Building a minibinder against a Parvimonas DUF1307 protein

A lysine on one of the target's helices meets the starting binder in two ways: uncharged side chains pack against it, while acidic ones form salt bridges with it. The target is a DUF1307 domain-containing protein from Parvimonas, possibly just one domain of it, and the binder is a 64-residue design with two helices joined by a loop.

Target: MGMVACSGGNKKVLKVANEEELKKEEEKAKKEEEKTVKTFSKDFDTKSFIVEYKGDVVNKITMKSVLSFEKLKIKNEKDANAVIAKQKQVFATLGDSAKSEVKIENKNLVMTIVVDVAKMDVNKFNKSGILGGTLDANNFKSLKAFENNLIQNGYVEKK

Starting binder: SLLSPEERRRIRDATIALMAPPGPDFAKPMPKGGSIERIIRRFGERVNEILVEIDEEEAAAAAQ

This is the structural model for those sequences.
């Protein structure tokens, strides 16, 4: 049924169907406006940013790194666990302006660094060195500014 | 058993690679402004600084 064959006789039905479709589109747009997520990646998805936002306001940024044991030149899970322990030492020095997790998945180390942009103290964050540390806060707080910067630097939006 | 110097270097290099994902040579000039690549590179530099300090402290302790 790729086409409506009933012309002239079903205007009320078509009107109701169009209003239902219009309402669905309005609800979908409203849901996307209220909360949405974008992912940008580079270097064959070994580097990515997951951006959570509402409208143009960025609420959270997750930087994700996925690297195989072979790429990291480590031998086994004992090495991987030592890397995880070392990464924890580094983050203890960086302070509490971001949270980080590292886990082992199928001979990969998967690290996330999460910045709660909505609650961040910009000056404290900038002094920490996390994600460069000297950013103009507008580059982190505006979705348009942040995604334009990513695209200009070779990141590609996934989906 | 204790980690050999080679094992310690391997773990340090892997930690740097994980936290500062592979990309442009950090010695090259960075783009001006708030470039995301500049941001990631500076983060990698800071991670390296911290790891060097940790390694120096561990080496000093092991020399006792």
């Amino acid at each position: 049924m790729g086409m409506v064959a009933c012309s002239g006789g079903n205007k009320k039905v078509l009107k109701v169907a169009n209003e239902e479709e219009l309402k669905k589109e309005e609800e979908k747009a409203k849901k996307e406006e209220e909360k949405t997520v974008k992912t940008f990646s580079k270097d064959f998805d070994t580097k990515s940013f997951i951006v959570e936002y509402k409208g143009d306001v960025v609420n959270k940024i997750t930087m994700k790194s996925v690297l195989s044991f072979e790429k990291l030149k480590i031998k086994n899970e004992k090495d991987a666990n030592a890397v995880i322990a070392k990464q924890k030492q580094v983050f203890a020095t960086l302070g509490d302006s971001a949270k980080s997790e590292v886990k082992i998945e199928n001979k990969n180390l998967v690290m996330t660094i999460v910045v709660d942009v909505a609650k961040m103290d910009v000056n404290k964050f900038n002094k920490s060195g996390i994600l460069g540390g000297t950013l103009d806060a507008n580059n982190f707080k505006s979705l348009k500014a942040f995604e334009n910067n990513l695209i200009q630097n070779g990141y590609v939006e996934k989906k | 058993s204790l980690l050999s110097p080679e094992e310690r270097r391997r773990i340090r290099d892997a930690t740097i690679a994980l936290m500062a994902p592979p990309g442009p040579d950090f010695a090259k000039p960075m783009p001006k402004g708030g470039s995301i690549e500049r941001i990631i590179r500076r983060f990698g530099e800071r991670v390296n600084e911290i790891l060097v300090e940790i390694d120096e402290e561990e080496a000093a302790a092991a020399a006792q």

That lysine is the target's K86. All structures and binding outcomes here are computed, not measured. Each candidate modifies the running best, initially the starting binder. Replaced residues always belong to the binder, and the residues they touch belong to the target.

1. I to Y at position 11, A to M at 17, M to F at 19 and L to W at 51. I11 packs against D79, A82 and V83, A17 grazes L67 and L72, M19 touches Q87, V90 and M111, and L51 meets K86 and V90. Predicted binding deteriorates sharply, and no reliable pose emerges. Every replacement adds bulk, so crowding is plausible.

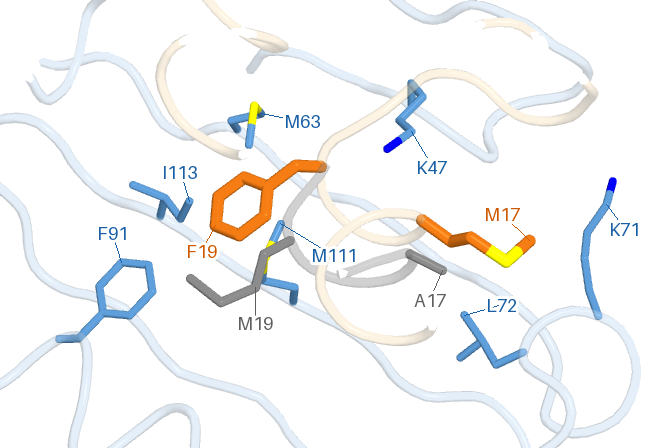
M to F at 19 and A to M at 17 near the target's L72, F91 and M111, with old side chains gray, new ones orange and target residues blue. Here and below, any dashes link polar atoms that lie close in one sampled model; some don't hold up in repeat predictions, and the text doesn't count them.

2. Consider L to Q at position 18, I to A at 50 and L to F at 51. L18 sits against V102, L109 and M111, I50 against V90, T93 and L94, and L51 against K86 and V90. The set greatly worsens predicted binding, leaving the placement uncertain. A polar amide and a small alanine probably serve these greasy patches poorly.

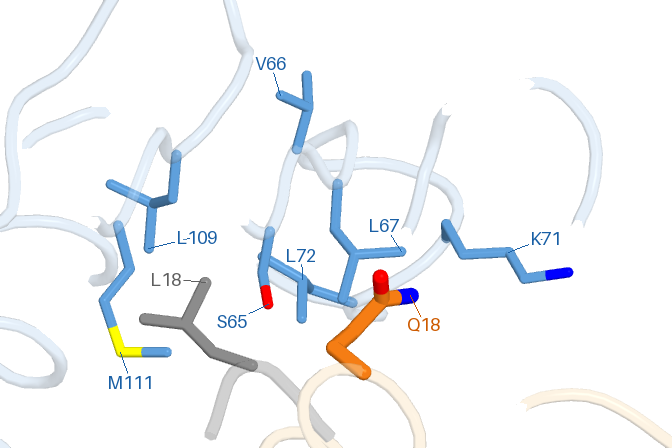
L to Q at 18, overlaid on the earlier pose near the target's S65, L109 and M111.

3. Suppose we change M to F at position 19, G to L at 34 and R to T at 46. M19 lies on Q87, V90 and M111, G34 hydrogen-bonds through backbone to N149, and R46 brushes T93, L94 and G129. Binding would probably be badly compromised, and the model finds no convincing pose. A rigid ring may not fit where methionine bends, or the loop may need glycine's flexibility.

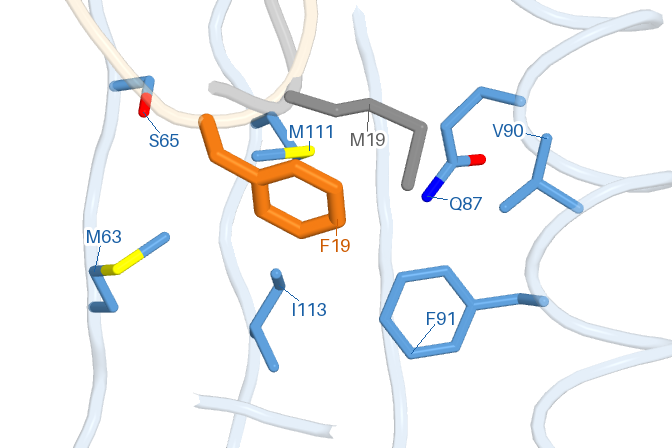
M to F at 19, overlaid on the earlier pose near the target's V90, F91 and M111.

4. P to T at position 21, G to D at 34, I to S at 40 and I to T at 50. P21 skims K47, G34 bonds to N149, I40 packs on F49, and I50 covers V90, T93 and L94. Predicted binding falls far below the running best, without a dependable pose. Trading two isoleucines for small polar residues likely sacrifices hydrophobic contact.

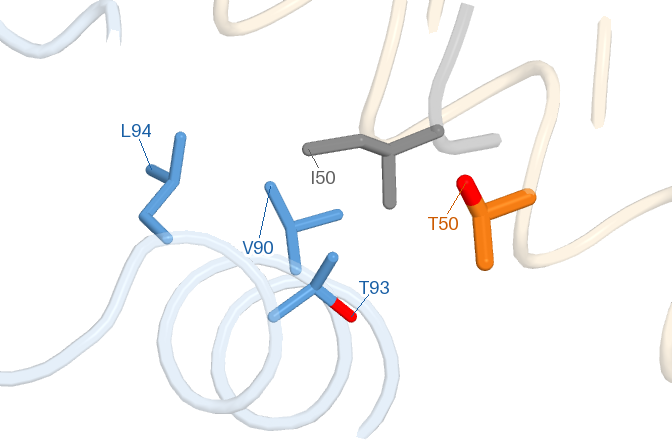
I to T at 50, overlaid on the earlier pose beside the target's V90, T93 and L94.

5. Consider R to I at position 10, L to V at 18, E to R at 37 and I to V at 39. R10 and E37 form salt bridges with D79 and K42, L18 occupies the patch around L109, and I39 touches L131 and L135. Together these worsen predicted binding. The binder shifts: I10 meets I74 and V83, V18 moves to S65, M111 and I113, and R37 and V39 lack lasting contacts. Losing both salt bridges may contribute.

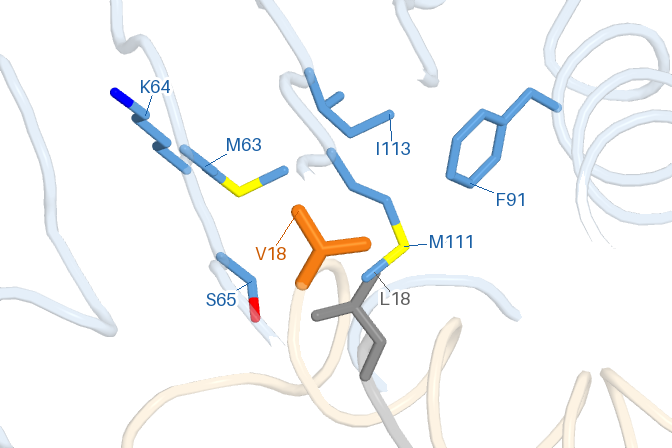
L to V at 18 near the target's S65, M111 and I113, with the old binder overlaid on the new pose.

6. Suppose we change L to F at position 18, P to D at 21, I to V at 36 and I to T at 50. L18 rests by L109, P21 barely reaches K47, I36 contacts F49, F146, N149 and L150, and I50 lies by V90. Binding would probably suffer greatly. In a shifted pose, F18 touches only L67, D21 finds no steady partner, V36 loses N149, and T50 moves to A82 and V83. The ring may be too large for leucine's place.

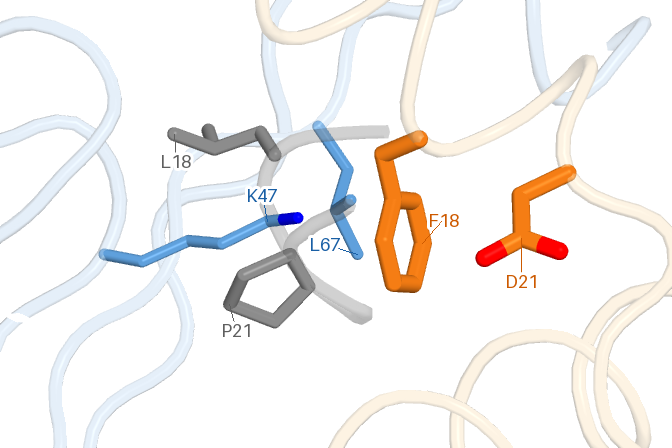
L to F at 18 and P to D at 21 near the target's K47 and L67, with the old binder overlaid on the new pose.

7. A to M at position 14, E to S at 37, I to L at 39 and I to T at 50. A14 touches L72, E37 pairs with K42, I39 meets L131 and L135, and I50 covers V90, T93 and L94. Predicted binding deteriorates. M14 reaches I74, D79 and V83 and L39 keeps its partners, but S37 drops the salt bridge and T50 loses L94. Those losses may outweigh the added packing.

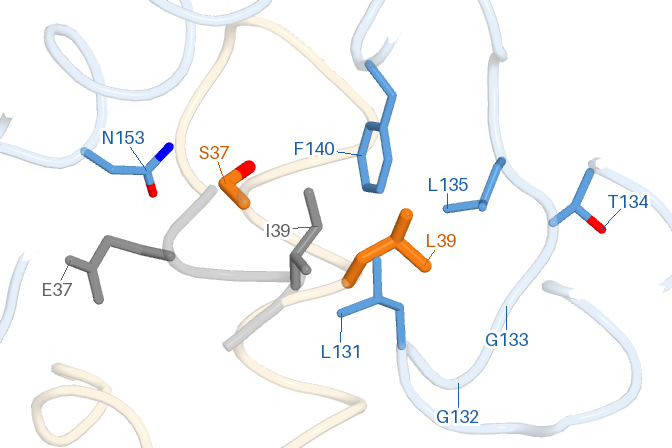
I to L at 39 and E to S at 37, with the target's L131, L135 and N153.

8. Consider G to H at position 23, D to E at 25, M to F at 30 and P to L at 31. G23 grazes D43, and the others have no steady partner. The combination improves predicted binding and becomes the running best. The pose shifts, with H23 hydrogen-bonding to Y155 and E25 only brushing K42 and N153. F30 packs against F140 and F146 and makes a backbone hydrogen bond with D136, while L31 covers L131 and L135. Putting an idle stretch against hydrophobic surface likely helps, though no single replacement can be credited.

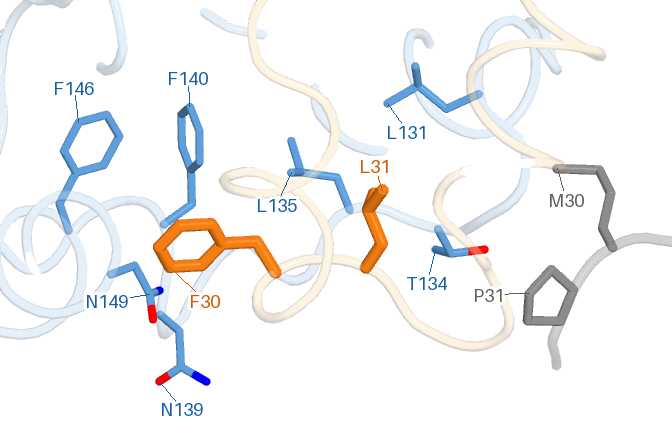
M to F at 30 and P to L at 31 near the target's L131, L135, F140 and F146, with the old binder overlaid on the new pose.

9. Suppose we change F to K at position 26, L to I at 31, K to A at 32 and R to E at 46. F26 now packs on F49, F146, N149 and L150, L31 on L131 and L135, and R46 on I130, while K32 pairs backbones with T134. Binding would probably be severely compromised, and no trustworthy pose appears. Placing a charge among aromatic rings at position 26 is a likely cost.

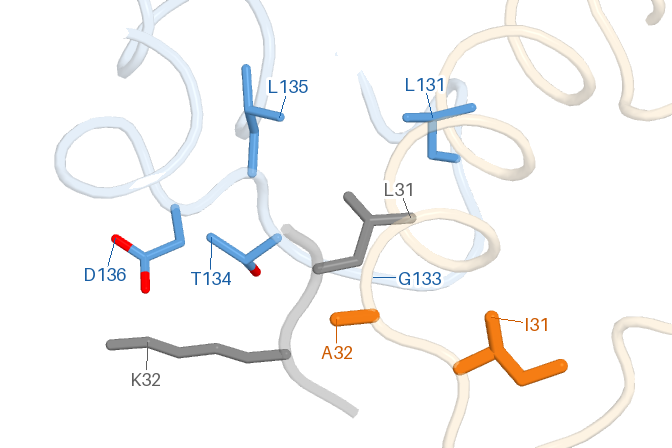
L to I at 31 and K to A at 32, overlaid on the earlier pose near the target's L131, T134 and L135.

10. P to E at position 24, P to L at 29 and E to R at 53. Only P29 has a steady contact, with N149. Predicted binding improves greatly, making this the running best. L29 packs against F49, N149, L150 and N153 and hydrogen-bonds through backbone to N149, while E24 and R53 have no lasting partners. Nearby, the binder's H23 gains a bond to the target's L131 backbone. Leucine's reach may explain the gain, but removing two prolines could also steady the helix.

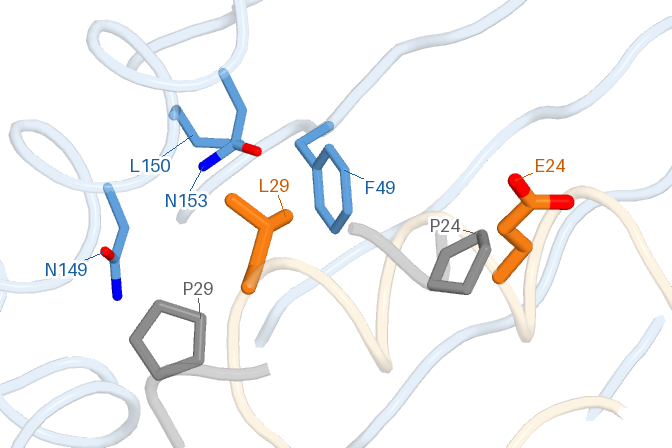
P to L at 29 and P to E at 24, with the target's F49, N149 and L150 and the old binder overlaid on the new pose.

11. Consider A to S at position 14, L to A at 31 and R to A at 42. A14 touches L72, L31 touches L131 and L135, and R42 bonds to the G132 backbone. These leave predicted binding about level, and the running best stays. S14 hydrogen-bonds to the L72 backbone, A31 keeps only L131, and A42 loses contact. The longer side chains seem dispensable, unless gains elsewhere compensate.

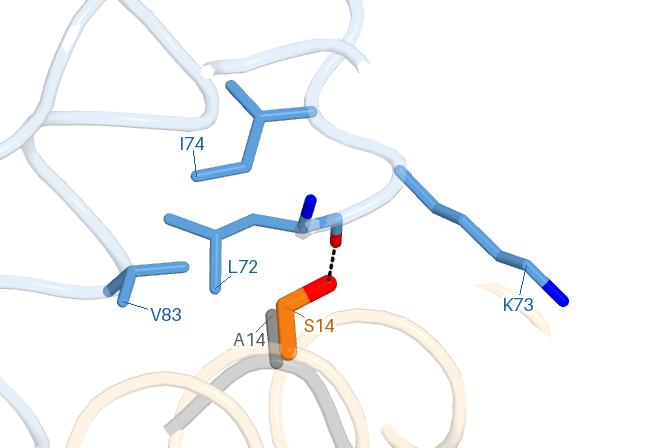
A to S at 14 beside the target's L72, K73 and I74.

12. Suppose we change A to V at position 14, P to R at 21, L to V at 29 and I to V at 39. These touch L72, L67, the F49 and L150 patch, and G132 and G133, respectively. Binding would probably be little changed, so nothing carries forward. V14 adds I74 and V83, and R21 hydrogen-bonds to T46, S65 and V66 but approaches the like-charged K47. V29 loses F49, and V39 loses G133. Gains and losses may cancel.

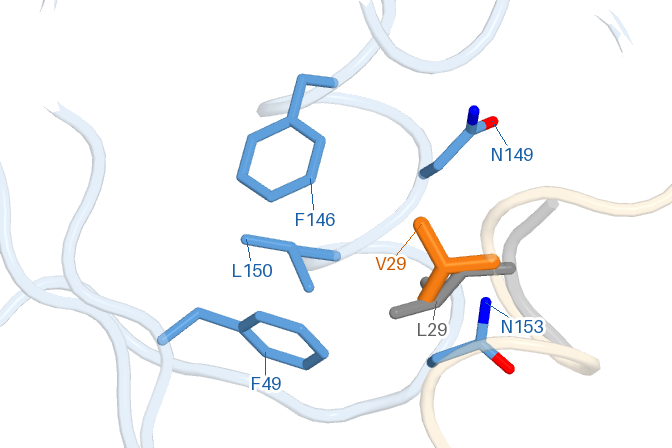
L to V at 29 near the target's F49, N149 and L150.

13. I to Y at position 11, P to N at 22 and I to A at 54. I11 packs on D79, A82 and V83, P22 on S65 and I113, and I54 on Q89. Predicted binding holds steady, and the running best remains. Y11 hydrogen-bonds to D79, N22 touches M111, and A54 hardly reaches Q89. Tyrosine apparently fits this partly polar spot, so it may not have been the problem in candidate 1.

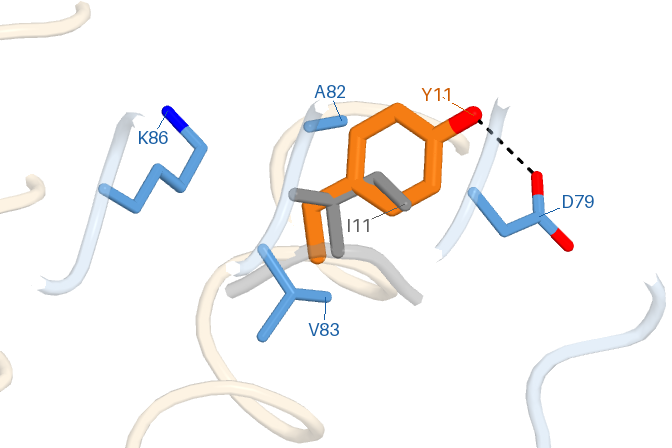
I to Y at 11 beside the target's D79, A82 and K86.

14. Consider A to T at position 17, F to Q at 30 and R to K at 53. A17 skims L67 and L72, F30 packs on N139, F140 and F146, and R53 has no steady partner. Predicted binding barely moves, and these are not kept. T17 packs on L72, K53 stays free, and Q30 hydrogen-bonds to N139 and the D136 backbone. Polar bonds may make up for lost aromatic packing.

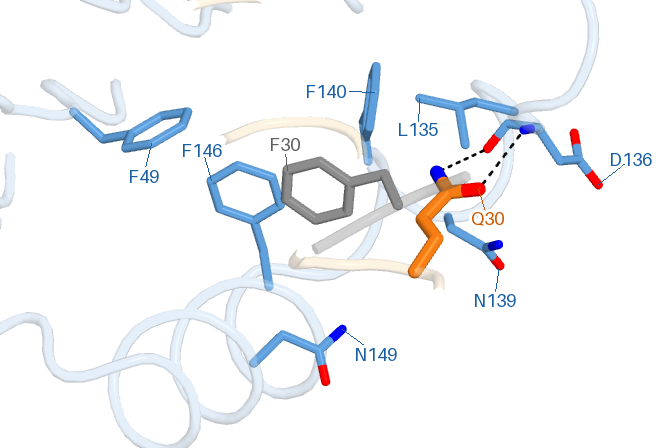
F to Q at 30 near the target's D136, N139 and F140.

15. Suppose we change A to T at position 17, L to F at 29 and R to L at 46. A17 grazes L67 and L72, L29 sits by F49 and L150, and R46 touches I130. Binding would probably be compromised. T17 meets L72, F29 adds F146 and Y155, and L46 moves to L94, while the binder's H23 and E25 lose their bonds to the target's L131 and K42. The larger ring may displace its neighbors.

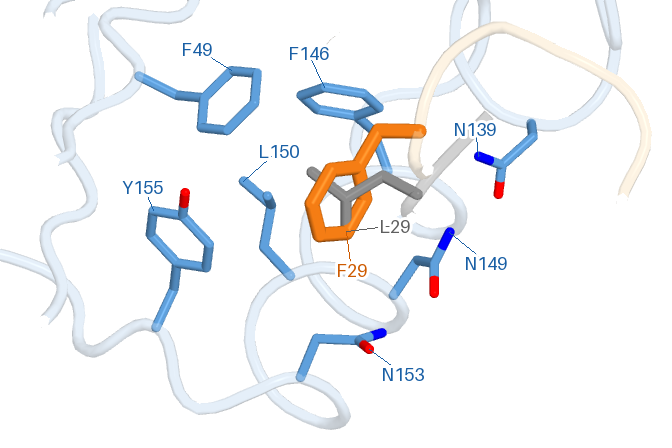
L to F at 29 among the target's F49, F146 and Y155.

16. L to K at position 18, M to F at 19 and F to Y at 26. L18 contacts Q87, V102, L109 and M111, M19 contacts Q87 and V90, and F26 now lies among M63, L131, L135 and F140. Predicted binding deteriorates steeply, with no credible pose. Burying a charge and a hydroxyl is probably costly, and F19 again appears in a large loss.

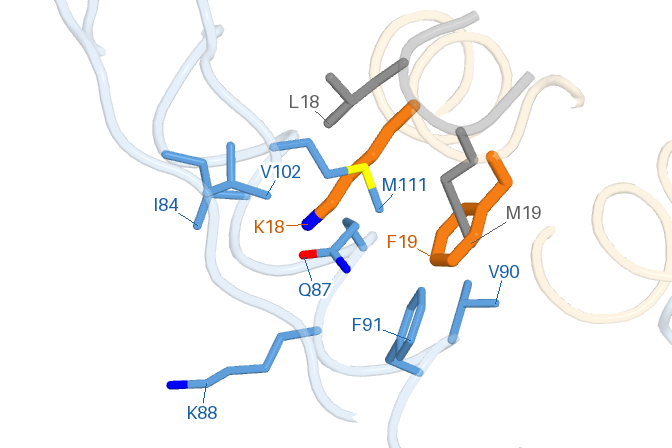
L to K at 18 and M to F at 19, overlaid on the earlier pose near the target's Q87, V90 and M111.

17. Consider R to E at position 9, D to F at 13, I to L at 39 and R to E at 42. R9 and D13 lack steady partners, I39 touches G132 and G133, and R42 bonds to the G132 backbone. Predicted binding stays about the same, as does the running best. F13 packs on K73, L39 only brushes L131 and G132, and neither glutamate engages. These positions appear peripheral.

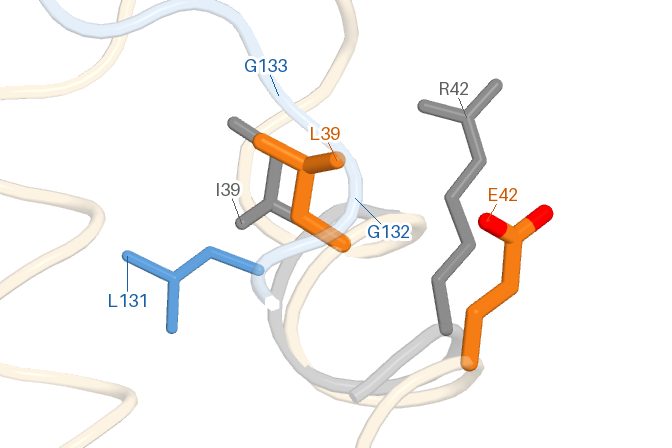
I to L at 39 and R to E at 42 near the target's L131, G132 and G133.

Candidate 10 is the overall best, with a confidently modelled interface and far better predicted binding than the start. It carries H23, E24, E25, L29, F30, L31 and R53.

Final binder: SLLSPEERRRIRDATIALMAPPHEEFAKLFLKGGSIERIIRRFGERVNEILVRIDEEEAAAAAQ

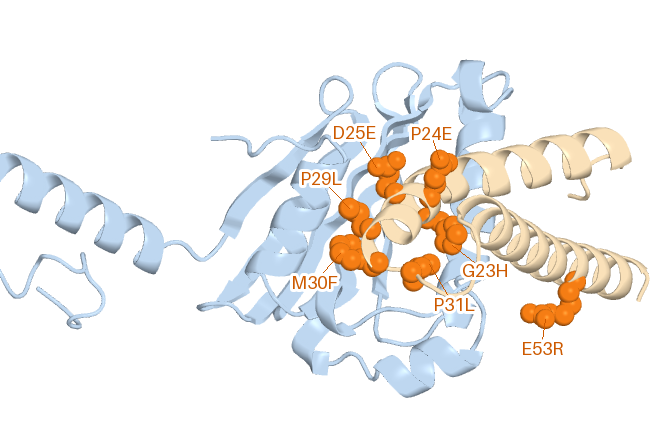
The final complex, with the target pale blue, the binder pale orange and side chains that differ from the start as orange spheres.

What does this target want? Replacements always came in groups, so lessons about single positions are inferences. The predictions favor hydrophobic side chains of the right size: binder L18 against the target's V102, L109 and M111, and binder M19, I50 and L51 around the target's V90. Further along the site, they favor binder F26 against the target's M63, L131, L135 and F140, and leucine or valine at 29 by the target's N149 and L150. Position 30 accepts phenylalanine or glutamine.

Around these nonpolar contacts, the best model pairs binder R10 with the target's D79, binder E25 with the target's K42 and K47, and binder D55 and E58 with the target's K86. Binder positions 11, 31, 39 and 42 look more forgiving.

The predictions argue against charged or polar residues at 18 and 26, aromatic rings at 18, 19, 29 and 51, and smaller residues at 50. Every candidate that replaces L18, G34 or R46 also fares worse, so those are best left alone.